Student: A tyrosine on one strand of the target sits against a run of nanobody side chains. The target is a tRNA-splicing endonuclease subunit Sen15 domain-containing protein from Agaricomycetes.

Its sequence is: MEAHATYPALAPFLPKYSPAAQGAAFQTYNDLLLSQRWADLQVRDLPACARCAFDGVPLNSGDNARATVVPCSLAETISLEWLDKAFEGVGRPERLYLAIVSDDSSVVYYKLTSGINKPPV

The starting nanobody is: EVQLVESGGGVVQPGRSLRLSCAASGFTISGYIMHWVRQAPGKGLEWIGNILPLNLKIYNPSLKSLVTISRDDSTNTLYLQMNSLRAEDTAIYYCAKGDPDIIYLLPLSPILYWGKGTLVTVSS

Structure prediction before any mutation:
């Protein structure tokens, strides 16, 4: 396999996912490491959403509280069901972000939270 | 002050389409997650969907084939397009202002700013 400029931590995960998921993972990891400057950044598998996710310590987190980030391309389809699978698949962390990666490689973060209960029916 | 004014409700025959509007003032809607919610007679609140600042749209799975959310930033107006209306779509429809960057899996829990609603009645 021809390796392009990618992080060693991502290499075990990227070949098994779609190009959109690969691109989102790379751009998000790059942003977390270099722009947001998260510490102890670790990669984990999220097979329910066919991508990897990231776990680390945000720069200004105070008590070294960890957070989880799920990368997604703006070109991908996102539903409430997909978000629920992502949340469950990373173990229902207290601090979860959805990273949305645009075609220009910019990354925007949305905090994802479960709230209290499922929507009323 | 934040104001949300829904319009476009009324009586409509089954199978028809209807577009609801929500005129916003006191804030710029493109900076916030904006929601549509409805309440049918004798029922609780039902979240329809939202639109994020990035123009990403998230829908209630049971309604996603029937509705489309859009906005017009130049008029600061949110829209709900509803198609193939049925009697069970009879409800008061509300728009609501969410947070700029927080997505809730239980979308109704933290909503503080609501419109007065517009009534849609689907009847033959």
């Amino acid at each position: 396999m021809e390796a392009h400029a990618t992080y060693p931590a991502l290499a075990p995960f990227l070949p098994k996912y779609s190009p959109a998921a690969q691109g989102a993972a790379f751009q998000t990891y790059n942003d977390l490491l270099l722009s947001q400057r998260w510490a102890d950044l670790q990669v984990r598998d999220l097979p329910a959403c066919a991508r990897c996710a990231f776990d680390g310590v945000p720069l200004n987190s105070g008590d070294n509280a960890r957070a989880t980030v799920v990368p997604c391309s703006l070109a991908e389809t996102i539903s409430l069901e997909w978000l629920d699978k992502a949340f469950e698949g990373v173990g229902r962390p207290e601090r979860l972000y959805l990273a949305i990666v645009s075609d220009d490689s910019s990354v925007v973060y949305y905090k994802l939270t479960s709230g209290i209960n499922k929507p009323p029916v | 002050e934040v104001q949300l004014v829904e319009s476009g409700g009324g009586v409509v025959q089954p199978g028809r389409s209807l577009r609801l509007s929500c005129a916003a003032s006191g804030f710029t809607i493109s900076g916030y997650i904006m929601h549509w919610v409805r309440q049918a007679p004798g029922k609780g609140l039902e979240w329809i969907g939202n639109i994020l600042p990035l123009n990403l749209k998230i829908y209630n799975p049971s309604l996603k084939s029937l509705v489309t959310i859009s906005r017009d930033d130049s008029t600061n107006t949110l829209y709900l397009q509803m198609n193939s209306l049925r009697a069970e779509d009879t409800a008061i429809y509300y728009c609501a202002k969410g947070d700029p960057d927080i997505i809730y899996l239980l979308p109704l829990s933290p909503i503080l700013y609501w419109g007065k609603g517009t009534l849609v009645t689907v009847s033959s």

How do they meet?

Tutor: Both the structures and the binding outcomes here are computational predictions, not experimental measurements. Numbering runs sequentially along each chain, without an antibody scheme. Your tyrosine is target Y110, touched by L52, P53 and L54 of the binder's CDR2 loop. CDR3 pairs its backbone with the same strand at target K111 and T113. All changes are in the binder, and each mutant is compared with the incumbent, the best design so far.

Student: What does Y104R+L106I in CDR3 do?

Tutor: It is expected to be a weaker binder. Y104 rests on target T113, while L106 lies along target S114 to I116, with a backbone hydrogen bond to S114. The mutant cannot be placed reliably, and neither change can be singled out.

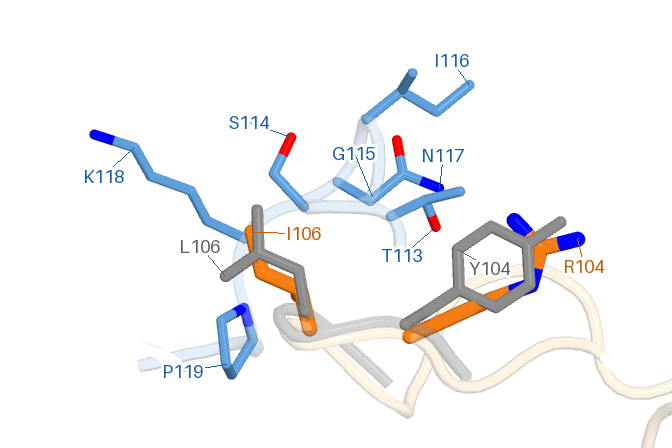
Y104R+L106I is shown near target T113 to P119, with old side chains gray, new ones orange and target residues blue. Here and below, any dashes link polar atoms that lie close in one sampled model; the discussion ignores those that don't recur across predictions.

Student: And D101W, in the same loop?

Tutor: Expect a much weaker binder. D101 makes a backbone hydrogen bond with target K111. Tryptophan could in principle keep that bond, so its bulk or the lost charge may disturb the loop, but there is no trustworthy pose to check.

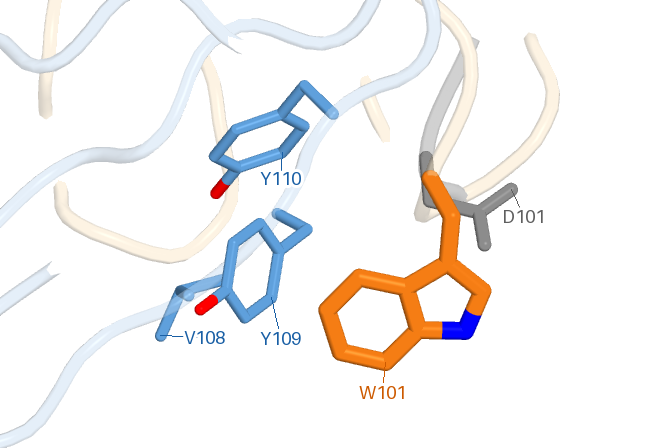
D101W appears beside target V108, Y109 and Y110.

Student: How about L52D+I103T, spanning CDR2 and CDR3?

Tutor: This too is expected to be a far weaker binder. Both original residues touch target Y110, and I103 also meets target L112 and pairs with the strand. The mutant's placement is uncertain, but polar replacements plausibly suit this hydrophobic surface poorly.

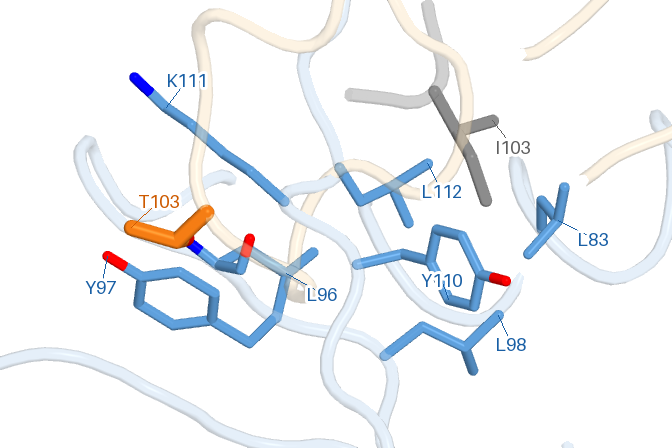
I103T is overlaid on the incumbent's pose near target L98, Y110 and L112.

Student: What happens with I58Y+I102W, again one in each loop?

Tutor: A much weaker binder is expected. I58 fits against target S79, L80 and L83, whereas I102 only grazes target K111 and T113. Either ring might crowd the interface, though no dependable pose shows which.

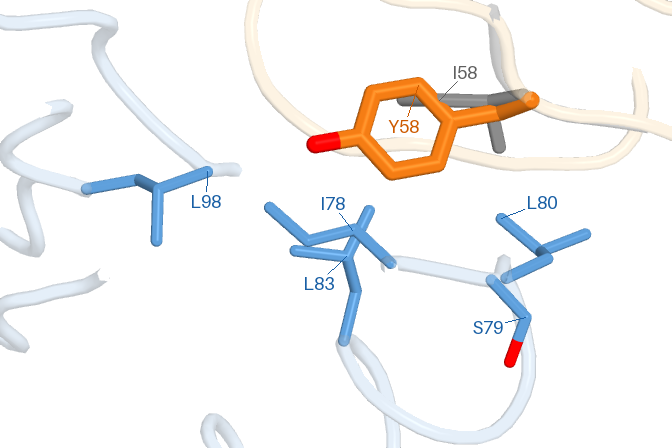
I58Y is superimposed on the incumbent's pose by target I78, S79, L80 and L83.

Student: What about L54V+L56F in CDR2?

Tutor: It is expected to be a stronger binder and becomes the incumbent. V54 keeps leucine's contacts with target I100, V108 and Y110, including the backbone hydrogen bond to Y110. Where L56 reaches only target I78, F56 also covers C72, L74, E76 and I100. Nearby, binder Y59 gains a backbone hydrogen bond with target I78. The ring probably fills a largely hydrophobic hollow, although this pair alone cannot assign credit.

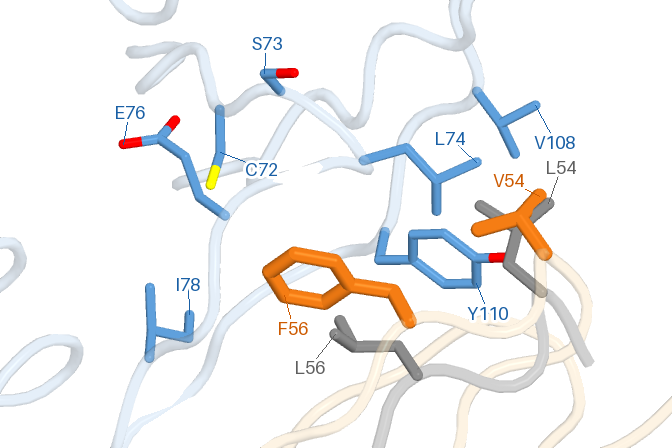
L54V+L56F is drawn with target C72, L74, I78, V108 and Y110.

Student: And I29F+L112D, in CDR1 and CDR3?

Tutor: The expectation is a stronger binder, so both changes carry forward. Neither binder position touches the target steadily before or after, and the contacts leave the gain unexplained.

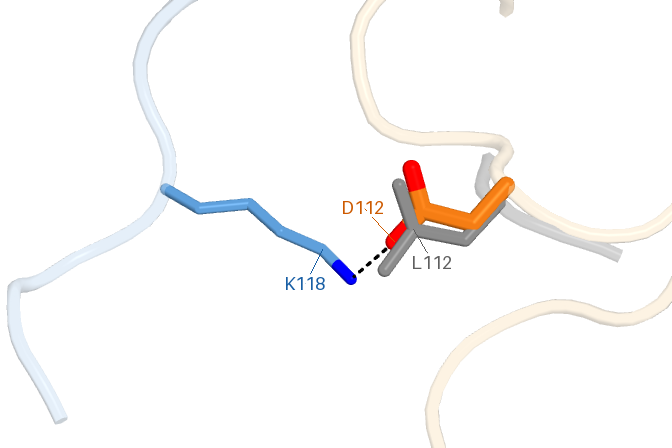
Binder change L112D is shown with target K118.

Student: How does I103E+L105I in CDR3 fare?

Tutor: It is expected to be a far weaker binder. I103 and L105 pair with the target strand while covering its L112 and neighboring hydrophobic residues, including L83 and F87. Burying glutamate could be costly, and isoleucine branches differently from leucine, but without a reliable pose both explanations are guesses.

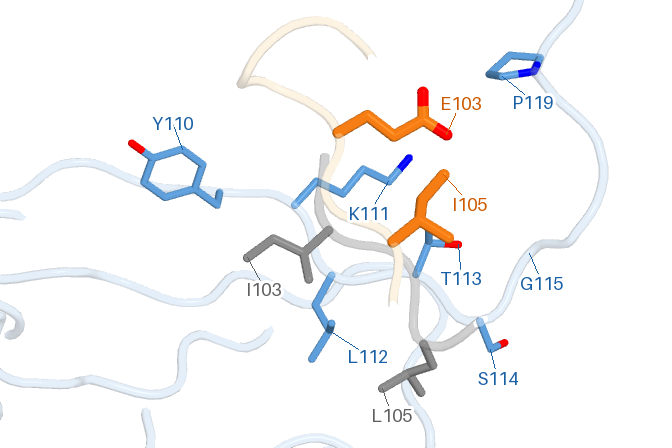
I103E+L105I is laid onto the incumbent's pose along target Y110 to G115.

Student: What of L52S+L105Q, in CDR2 and CDR3?

Tutor: Again, expect a much weaker binder. S52 still touches target Y110 and adds a hydrogen bond to it. However, Q105 loses leucine's contacts with target L83, F87 and L112 and its backbone bond to T113. The pose shifts, and binder V54 leaves target I100 and V108. The new bond apparently cannot offset these losses.

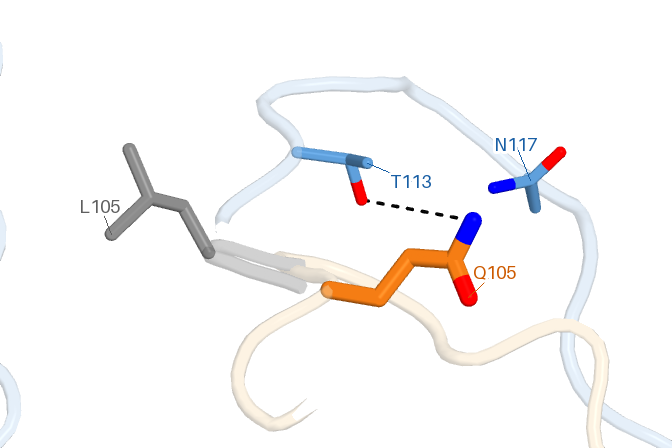
L105Q appears near target T113 and N117, with the old binder laid onto the new pose.

Student: And N55G in CDR2?

Tutor: This mutant is expected to be a stronger binder and takes over as incumbent. Both residues merely brush target L74, and binder V54 loses its contact with target V108, so contacts do not explain it. Glycine may let the loop turn with less strain.

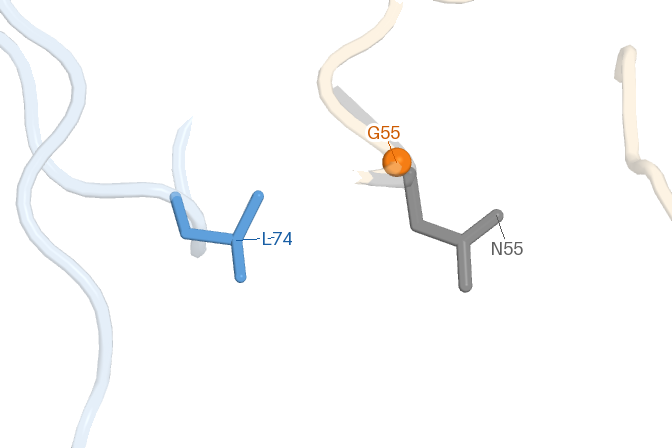
N55G is shown beside target L74.

Student: What does V54T+K57I do in that loop?

Tutor: A far weaker binder is expected. T54 retains target Y110 and its hydrogen bond, but trades target L74 and I100 for V108. Position 57 stays peripheral, and binder framework residue K64 loses its hydrogen bond to target T77. A hydroxyl may be unwelcome in this hydrophobic patch, though K57I could also contribute.

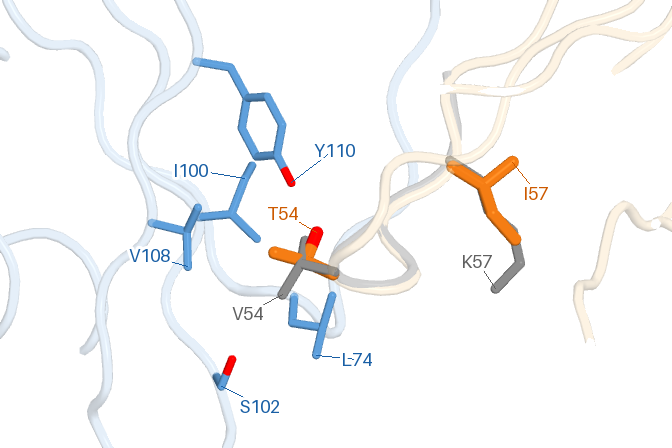
V54T+K57I is drawn with target L74, I100, V108 and Y110.

Student: How about I58Q, also in CDR2?

Tutor: That change alone is expected to give a much weaker binder. I58 now nestles against target I78, S79 and L83, while the mutant has no convincing placement. Together with the earlier tyrosine mutant, this suggests a need for a compact hydrophobic side chain.

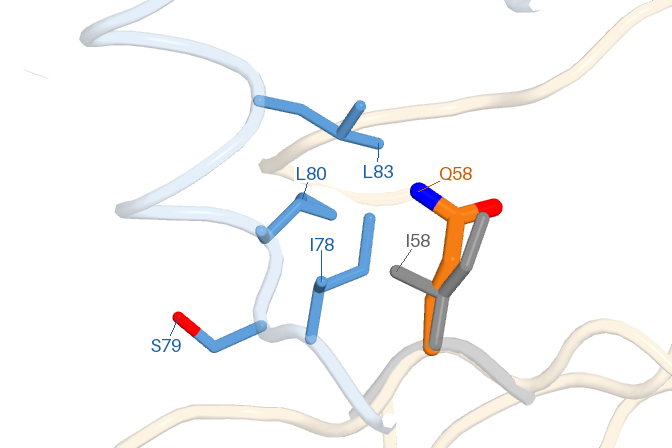
I58Q is overlaid on the incumbent's pose near target I78, S79, L80 and L83.

Student: And F56L+S109R, across CDR2 and CDR3?

Tutor: The pair is expected to make a far weaker binder. L56 keeps only target L74 and I78 from the ring's contacts. R109 loses serine's hydrogen bond to the backbone of target I116 and sits near target K118, where like charges may repel.

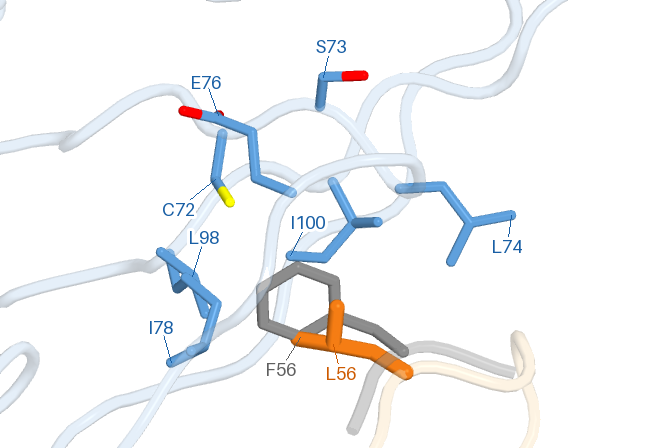
F56L is shown among target C72, L74, E76, I78, L98 and I100.

Student: What about F56L by itself?

Tutor: It is expected to be a weaker binder. Leucine holds target L74, I78 and I100 but gives up C72, E76 and L98, and binder K64 lets go of target T77. This isolates the ring's value, and the milder drop suggests that S109R adds its own penalty.

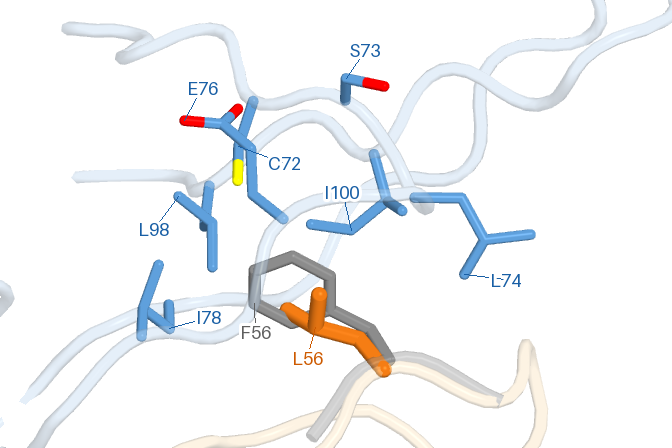
F56L alone appears with target C72, L74, E76, I78, L98 and I100.

Student: And S109G in CDR3?

Tutor: Expect a binder of about equal strength, so the incumbent stays. S109 touches target I116 and N117 and hydrogen-bonds to the I116 backbone, whereas glycine hardly reaches I116. Those interactions seem to contribute little overall.

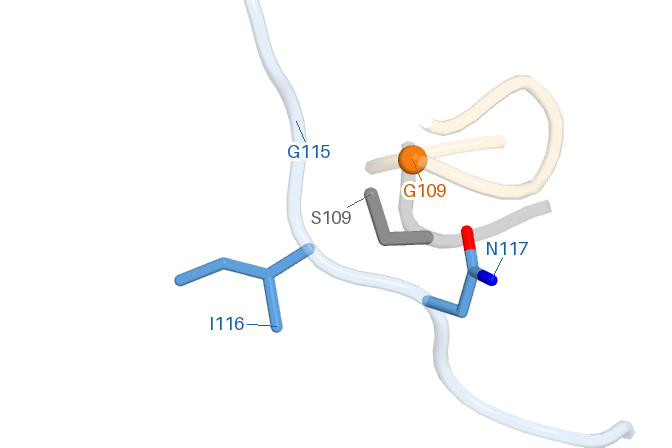
S109G is drawn beside target G115, I116 and N117.

Student: What happens with V54Y+F56N in CDR2?

Tutor: A much weaker binder is expected. V54 and F56 both lean on target L74 and I100, and the mutant yields no reliable pose. Tyrosine may be too large for one position, and asparagine too small and polar for the other.

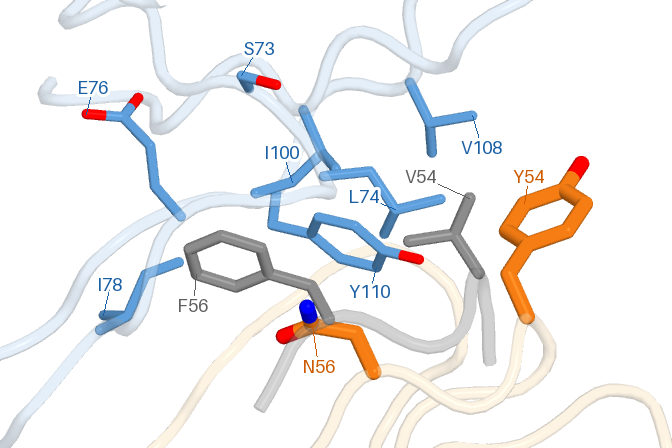
V54Y+F56N is shown near target L74, I78, I100 and Y110.

Student: Which design ranks highest overall?

Tutor: The one carrying I29F+L54V+N55G+L56F+L112D, which is expected to be a far stronger binder than the start and has a confidently modeled interface.

Its sequence is: EVQLVESGGGVVQPGRSLRLSCAASGFTFSGYIMHWVRQAPGKGLEWIGNILPVGFKIYNPSLKSLVTISRDDSTNTLYLQMNSLRAEDTAIYYCAKGDPDIIYLLPLSPIDYWGKGTLVTVSS

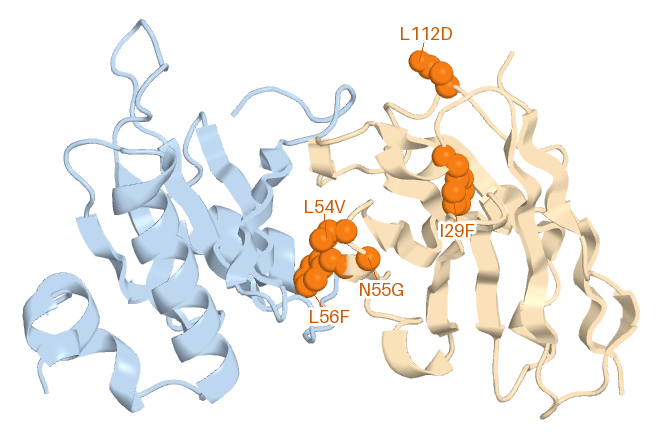
The whole complex shows the target in pale blue and the binder in pale orange, with side chains that differ from the start as orange spheres.

Student: So what does this target want from a binder?

Tutor: The predictions favor well-fitted hydrophobic side chains alongside backbone pairing. In CDR2, that means phenylalanine at 56 for the patch around target L74, I78 and I100, compact nonpolar residues at 54 and 58, and L52 and P53 against target Y110. Glycine is favored at 55, as is I29F+L112D elsewhere, for reasons the contacts do not reveal.

In CDR3, they favor keeping D101, I103 and L105 paired with the target strand, with the latter two covering target L112 and its hydrophobic neighbors. Binder position 109 accepts serine or glycine. The predictions disfavor arginine there, tryptophan at 101, leucine at 56, and polar or oversized replacements at the hydrophobic positions, although much of that evidence comes from paired changes.